# Side-chain swaps in a minibinder against a DUF433 protein

Our starting design was a helical minibinder of 78 residues, modelled against a DUF433 domain-containing protein from Anaerolinea sp.

The target: MVMATGTSIQTLIESIPGVYGGTPRLARSGLPILQLAADYESGMRLAEFHEAYPEIDDESLHAGIAYYLLNRAAIDEELRVRREEALADFAECEARRAAESA

The starting binder: SFSEFIERIVEKFLEDPMRSRRFYYAVAKVAGIDIKKVRKMDVDELTETVVKMSSEQLKQLILLNQGVLPEVLKEVKQ

The predicted pose of the binder on its target:
Amino acid sequence: MVMATGTSIQTLIESIPGVYGGTPRLARSGLPILQLAADYESGMRLAEFHEAYPEIDDESLHAGIAYYLLNRAAIDEELRVRREEALADFAECEARRAAESA
Amino acid sequence: SFSEFIERIVEKFLEDPMRSRRFYYAVAKVAGIDIKKVRKMDVDELTETVVKMSSEQLKQLILLNQGVLPEVLKEVKQ
């Protein structure tokens, strides 16, 4: 396995300073790890990921899942916070819709 | 207007290949529409689909996109 020492799995995850607070994402696709984690927690596995993201290769998906699981406690807390923000976004959308009806 | 607000969000989702694939998947799942049909929709068709969603459908759409939506909303509000 001569090629096994060439590429670090870390090259598949990136955090770009100044881009949305440097949040981790898959390097080539740009899929935020938070989104991948939310999908994984909803029950998505490789078959569902392939359906939703047909252009994301298997090594990138596996790297992202591994990254999530290795950092699960911190990412799960971020998901909890983001869910609260998502519900606030929903309330804002409904308020905008209601104002149009008045 | 609400429709114009949703249209701007849809446009931002469609500017990026990863975001667009994610958005098509989420809309198809929430609205119960074949994803192959959703992928053929233009901005106006997608906007109309989202605007017509029930409160429960819209909530599900937002929750399904919770990992990418903050970035999209930030760009729309700039």

Let's look at how it sat. The binder's helix 2 lay against the target's loops, with M18 beside target S29 and L31, while binder R21 and R22 formed salt bridges to target E55 and D39, respectively. Helix 5 laid L58, K59, I62 and L63 along a target helix, around F90. Farther along that helix, binder F2 and F5 met the patch around target R96.

Every structure and outcome here was computed by prediction, and none was measured in an experiment. Each step made one or two swaps in the best design so far, which I'll call the parent sequence.

## R22K

When R22K was introduced into the parent sequence, predicted binding was essentially unchanged. In helix 2, the arginine had paired with target D39 and hydrogen-bonded to target Y53. Lysine lost the hydrogen bond but kept the salt bridge and still leaned on Y53, so that bond seemed dispensable. The swap was not kept.

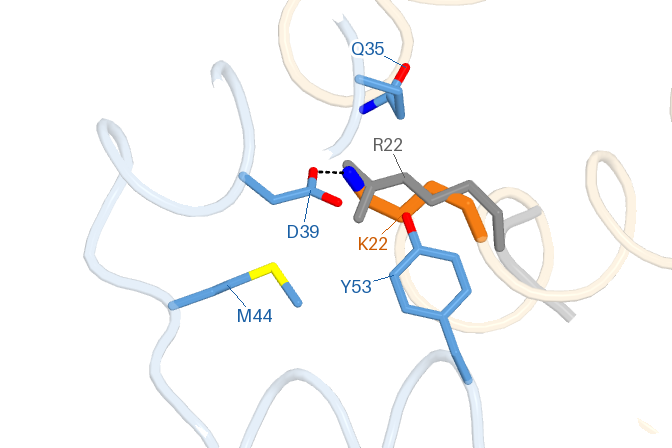
R22K, with the old side chain in gray, the new one in orange, and target Q35, D39, M44 and Y53 in blue. Each close-up shows one of several predicted models, with close polar atoms joined by dashes; the discussion ignores those that don't recur across predictions.

## Y25K

Predicted binding strength for the Y25K variant seemed level with the parent sequence. The tyrosine, also in helix 2, had rested against target E51 and A52, whereas lysine found no lasting partner. Meanwhile, binder F2 and F5 traded their contacts with target R96 for others along the same helix, which may have offset the loss. Y25 stayed.

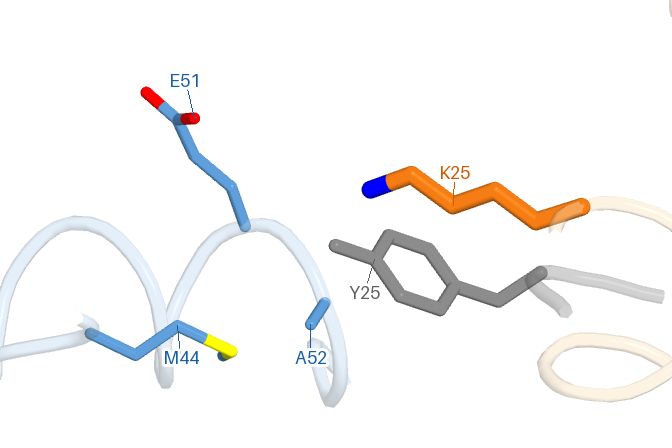
Y25K beside target M44, E51 and A52.

## K59W

The K59W variant's affinity was estimated to be close to that of the parent sequence. From helix 5, lysine had lain against target F90, and tryptophan spread across A86 and L87 as well. Covering more surface brought no evident benefit, perhaps because lysine's hydrocarbon stem already supplied the useful contact. The parent sequence kept K59.

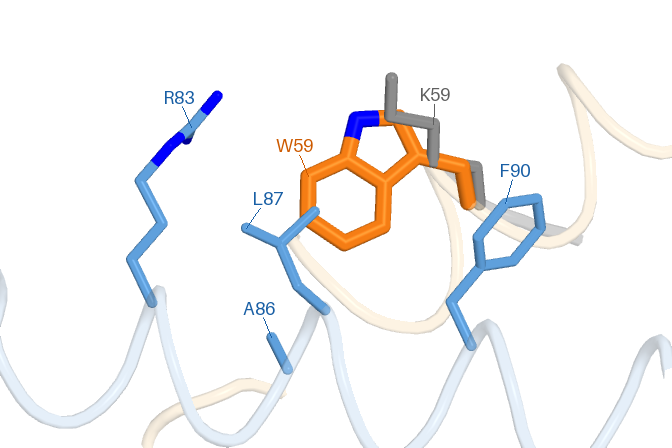
K59W with target R83, A86, L87 and F90.

## F2Y and L69P

F2Y with L69P was a probable improvement in modelled binding. In helix 1, phenylalanine had touched target C93, R96 and R97. Tyrosine stayed against both arginines and added a hydrogen bond to R97 and a backbone hydrogen bond with target E100, while binder F5 picked up C93. In the loop, L69 had only grazed target D89, and proline made no stable contact.

Tyrosine's hydroxyl may suit this polar patch, and proline may stiffen the loop, but this step could not divide the credit. Both swaps were carried forward.

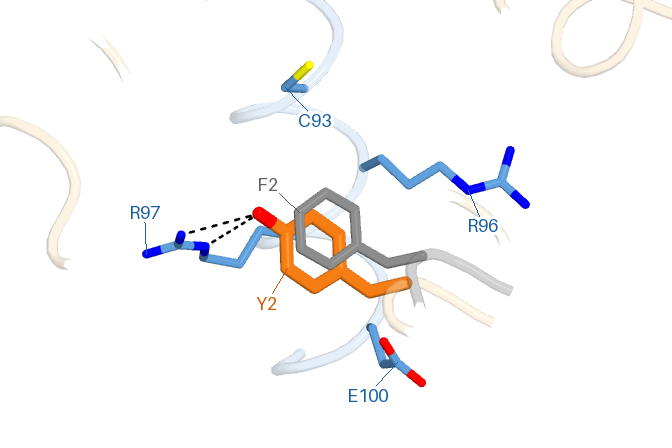
F2Y among target C93, R96, R97 and E100.

## Y25T

Variant Y25T, modelled against the target, showed a large loss in affinity. The ring had spanned target M44, E51 and A52, but threonine hardly reached A52, and binder R39 lost contacts with target A52 and P54. Recall that lysine had been tolerated here, although in an earlier parent sequence. The trouble may therefore have been threonine's short, branched shape, which also suits helices poorly. The swap was dropped.

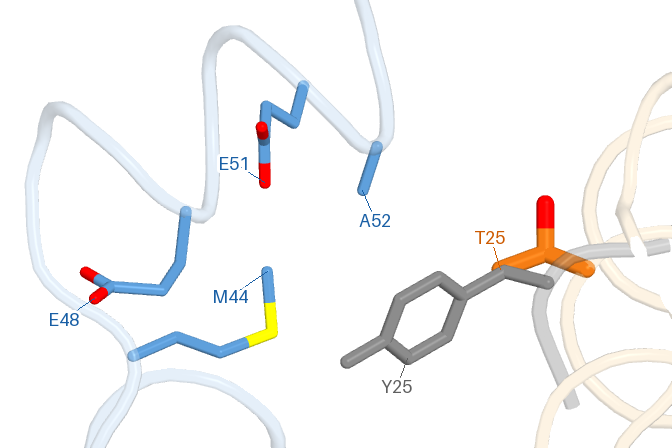
Y25T near target M44, E48, E51 and A52.

## K77P

Introducing K77P left computed binding about where it had been. This lysine, near the binder's C-terminus, had no persistent target contact in the parent sequence, and proline only brushed target R96. The position seemed to contribute little, and the swap was not adopted.

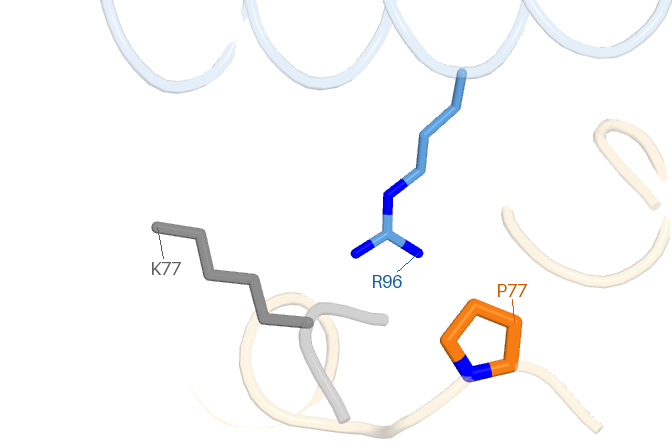
K77P near target R96, with the old binder laid onto the new pose.

## R22I

Predicted binding for the R22I variant appeared stronger than for the parent sequence. Arginine had touched target Q35 and formed its salt bridge with D39. Isoleucine gave up the charge pair and nestled against target L31, Q35 and Y53.

Lysine had kept that bridge and gained nothing, so I would infer that nonpolar contact with L31 and Y53 was worth more. Charged groups must shed water to pair, which can cancel much of their attraction. R22I joined the parent sequence.

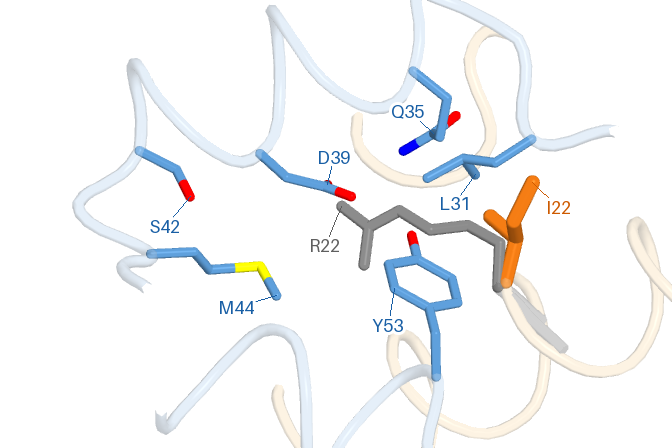
R22I with target L31, Q35, D39 and Y53 among its neighbours.

## D16E and Q66Y

The affinity of the variant with D16E and Q66Y was estimated to be lower than that of the parent sequence. Both positions lay in binder loops. D16 had lacked a regular partner, and glutamate reached target Y20 with a hydrogen bond. Q66 had skimmed the surface, and tyrosine pressed against target A38, L79, R82 and R83.

Elsewhere, binder K59 lost target L87, and binder R8 came near the like charge of target R96. These shifts may have outweighed the new contacts. Neither swap was kept.

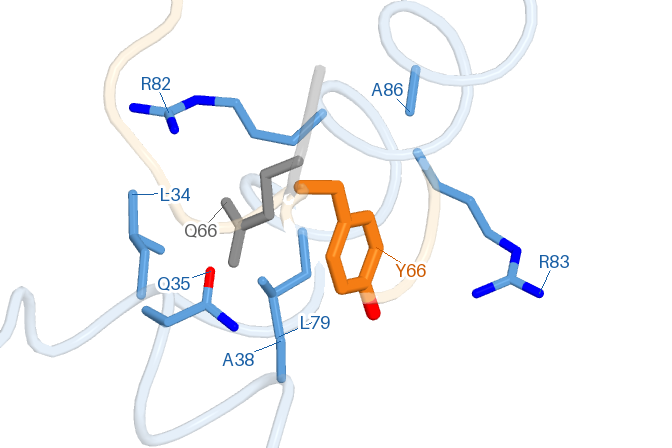
Q66Y with target residues including A38, L79, R82 and R83.

## R39W and S55Y

R39W with S55Y was a probable impairment of predicted binding. In helix 3, tryptophan kept the arginine's contact with target P54 but lost its hydrogen bond to the backbone of target E51. In helix 5, tyrosine lay against target F90 and E94, without the serine's hydrogen bond to E94. Each swap traded a polar bond for bulk, so either could have been responsible, and both were set aside.

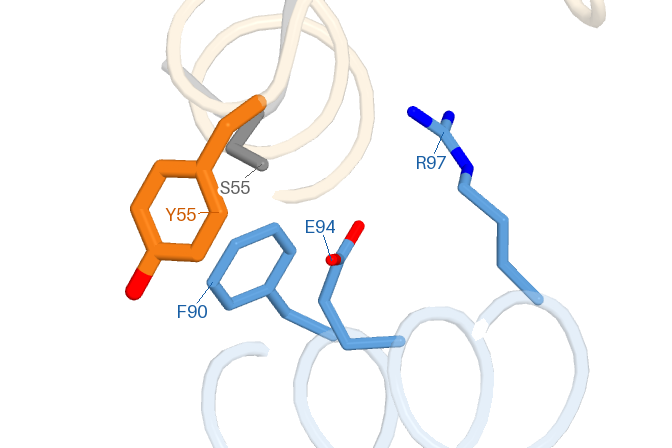
S55Y beside target F90, E94 and R97.

## Q66Y

Variant Q66Y, assessed on its own, gave a loss in computed affinity. Again, glutamine's light touch became a ring against target A38, L79, R82 and R83. So this swap could lower the prediction without D16E. The added contacts did not explain why, though the loop may have accommodated the ring poorly. Q66 remained.

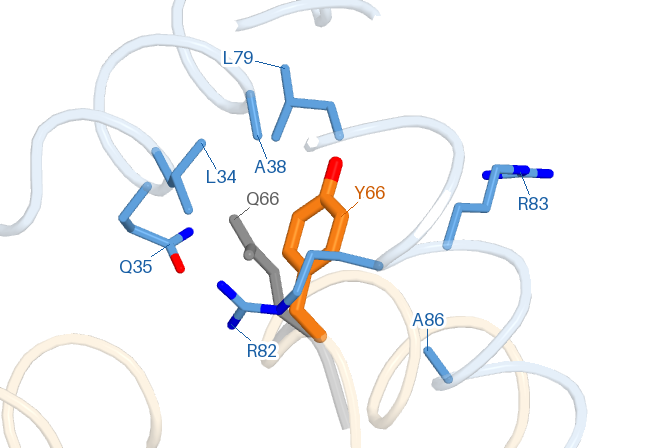
Q66Y alone, facing target L34, Q35, A38, L79, R82, R83 and A86.

## L58P and L63A

When L58P and L63A were introduced together, predicted binding was greatly weakened. In helix 5, L58 had rested on target F90, and L63 on target R83 and L87. The variant could not be placed reliably on the target, so there were no new contacts to read. Proline may have disrupted the helix, and alanine offered less nonpolar surface, but their effects were not separated. Both were discarded.

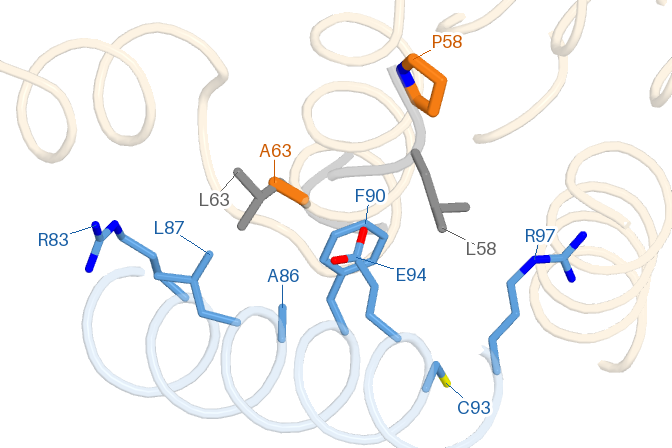
L58P and L63A with target residues including R83, L87 and F90.

## G67P

Modelled binding strength for the G67P variant seemed far lower than for the parent sequence. The loop glycine had made glancing contact with target A86 and D89. Proline met target R82 instead, and binder K59 came away from target L87. Glycine allows backbone angles that proline cannot adopt, so the loop may have been forced out of shape. G67 was retained.

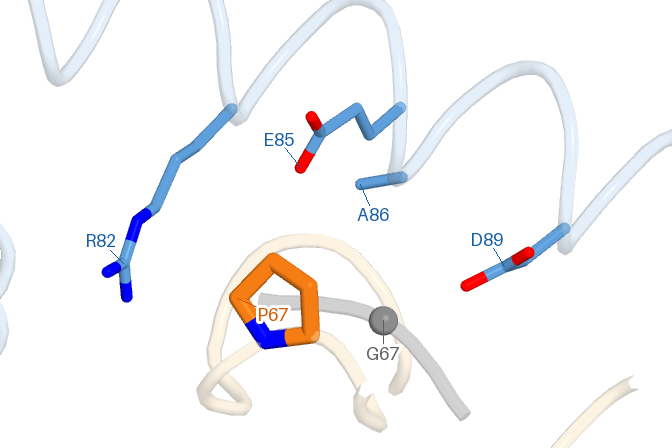
G67P near target R82, E85, A86 and D89.

## Y25R and L58I

With Y25R and L58I, affinity was estimated to be far below that of the parent sequence. Arginine kept the tyrosine's contact with target A52, lost M44 and formed a salt bridge to D39. Isoleucine, like leucine, touched target F90. Elsewhere, binder R39 lost target E51 and P54, and binder L63 lost target L87.

R39 had also suffered with Y25T, hinting that position 25 helped to place it. Still, isoleucine's branching could have disturbed helix 5, so I can't blame either swap alone. Neither went forward.

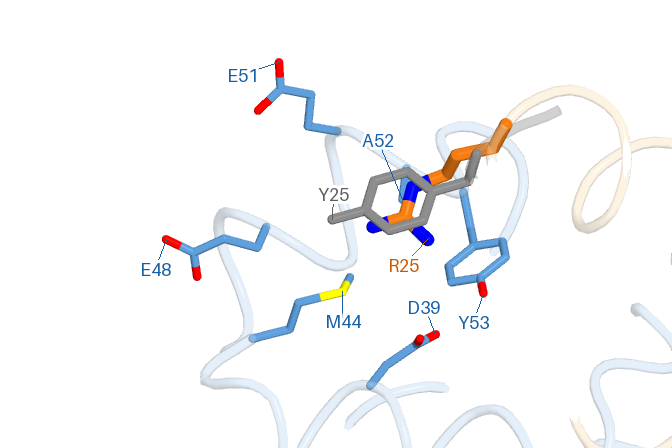
Y25R with target residues including D39, M44, E51 and A52.

## R21F and E75I

R21F with E75I was predicted to be a severe impairment. In helix 2, phenylalanine kept the arginine's contacts with target Y53 and P54 but lost the salt bridge to E55. Binder position 75 had no settled target contact before or after. The cost could have come from the lost bridge, the bulky ring or the nonpolar residue in the tail. The pair was rejected.

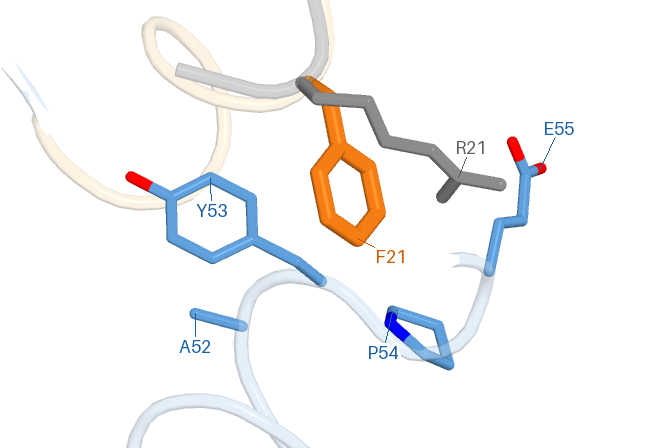
R21F beside target A52, Y53, P54 and E55.

## F5N and I22V

The variant with F5N and I22V showed a steep loss in computed affinity. In helix 1, F5 had covered target C93 and R96, while asparagine scarcely met R96. Valine at binder position 22 kept target Q35 and Y53 but no longer reached L31. Both swaps removed nonpolar contact, a plausible cause whose shares remained unknown. The parent sequence stood.

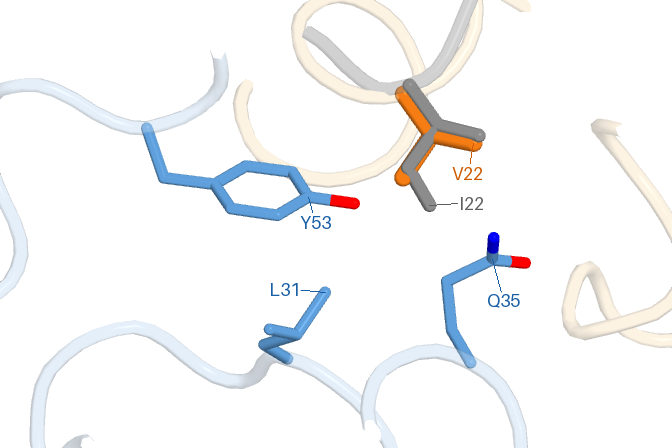
I22V with target L31, Q35 and Y53.

## R21A

When R21A was introduced, expected binding was essentially unchanged. Alanine kept only target Y53, giving up P54 and the salt bridge to E55. That bridge therefore seemed dispensable, and the earlier loss with R21F and E75I more likely came from the ring, the tail swap or both. R21 stayed in place.

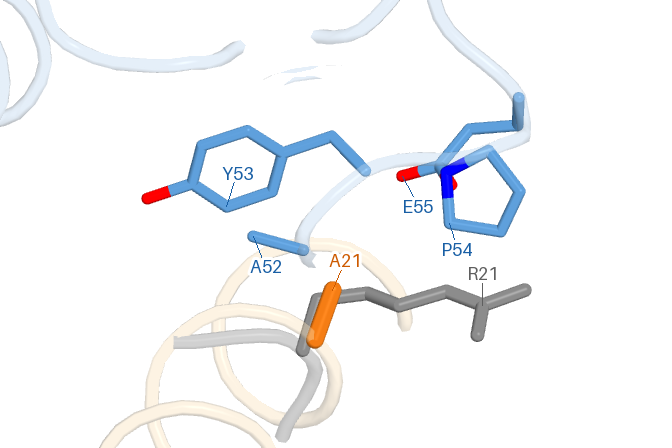
R21A beside target A52, Y53, P54 and E55.

## S20A

Predicted binding strength for the S20A variant seemed higher than for the parent sequence. Neither serine nor alanine at this helix 2 position held a target contact, although binder Q66 now settled against target R82. The contacts offered no direct explanation. Alanine favors helices more than serine does, so it may have steadied helix 2. The swap was kept.

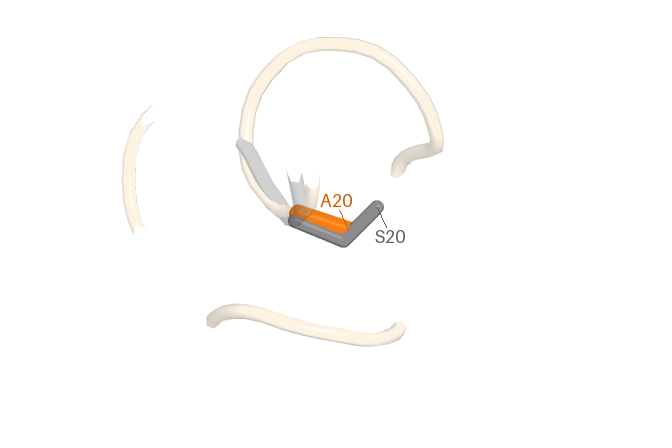
S20A, with no target residue close enough to be drawn.

## The design with F2Y, S20A, R22I and L69P

The best design overall carried these four swaps. Its predicted binding was far better than that of the starting design, and its interface was modelled with confidence.

The final binder: SYSEFIERIVEKFLEDPMRARIFYYAVAKVAGIDIKKVRKMDVDELTETVVKMSSEQLKQLILLNQGVPPEVLKEVKQ

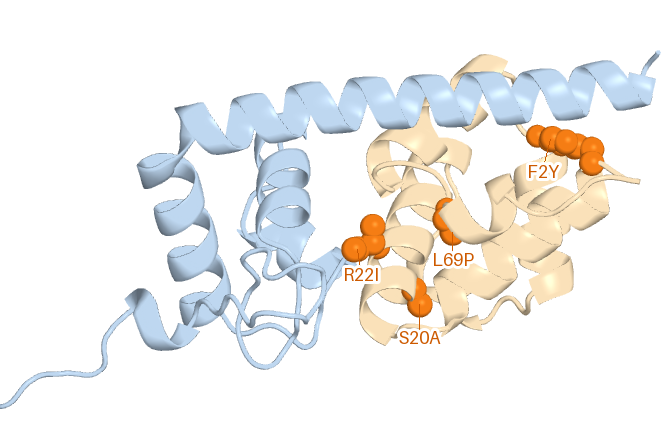
The whole final complex, with the target in pale blue, the binder in pale orange and the side chains that differ from the start as orange spheres.

So what did this target want from a binder? Around target L31 and Y53, the predictions favored nonpolar side chains: binder M18 sat there, and isoleucine did better than arginine at position 22. Nearby, they favored alanine at binder position 20 and found nothing better than tyrosine at 25, while position 21 could do without its charge.

Along the target helix from R83 to E100, the favored design used aromatic Y2 and F5 and aliphatic L58, I62 and L63. Binder S55 and R39 supplied hydrogen bonds to target E94 and the E51 backbone, respectively. The evidence for these positions came from contacts and paired swaps, so their individual worth is less certain. In the binder's loop, the predictions favored glutamine at 66 and glycine at 67, and accepted proline at 69 alongside F2Y.

The single swaps to avoid, by these predictions, were Y25T, Q66Y and G67P. Paired swaps also cautioned against proline in helix 5, trimming the nonpolar anchors, and replacing polar side chains at 21, 39 or 55 with large rings.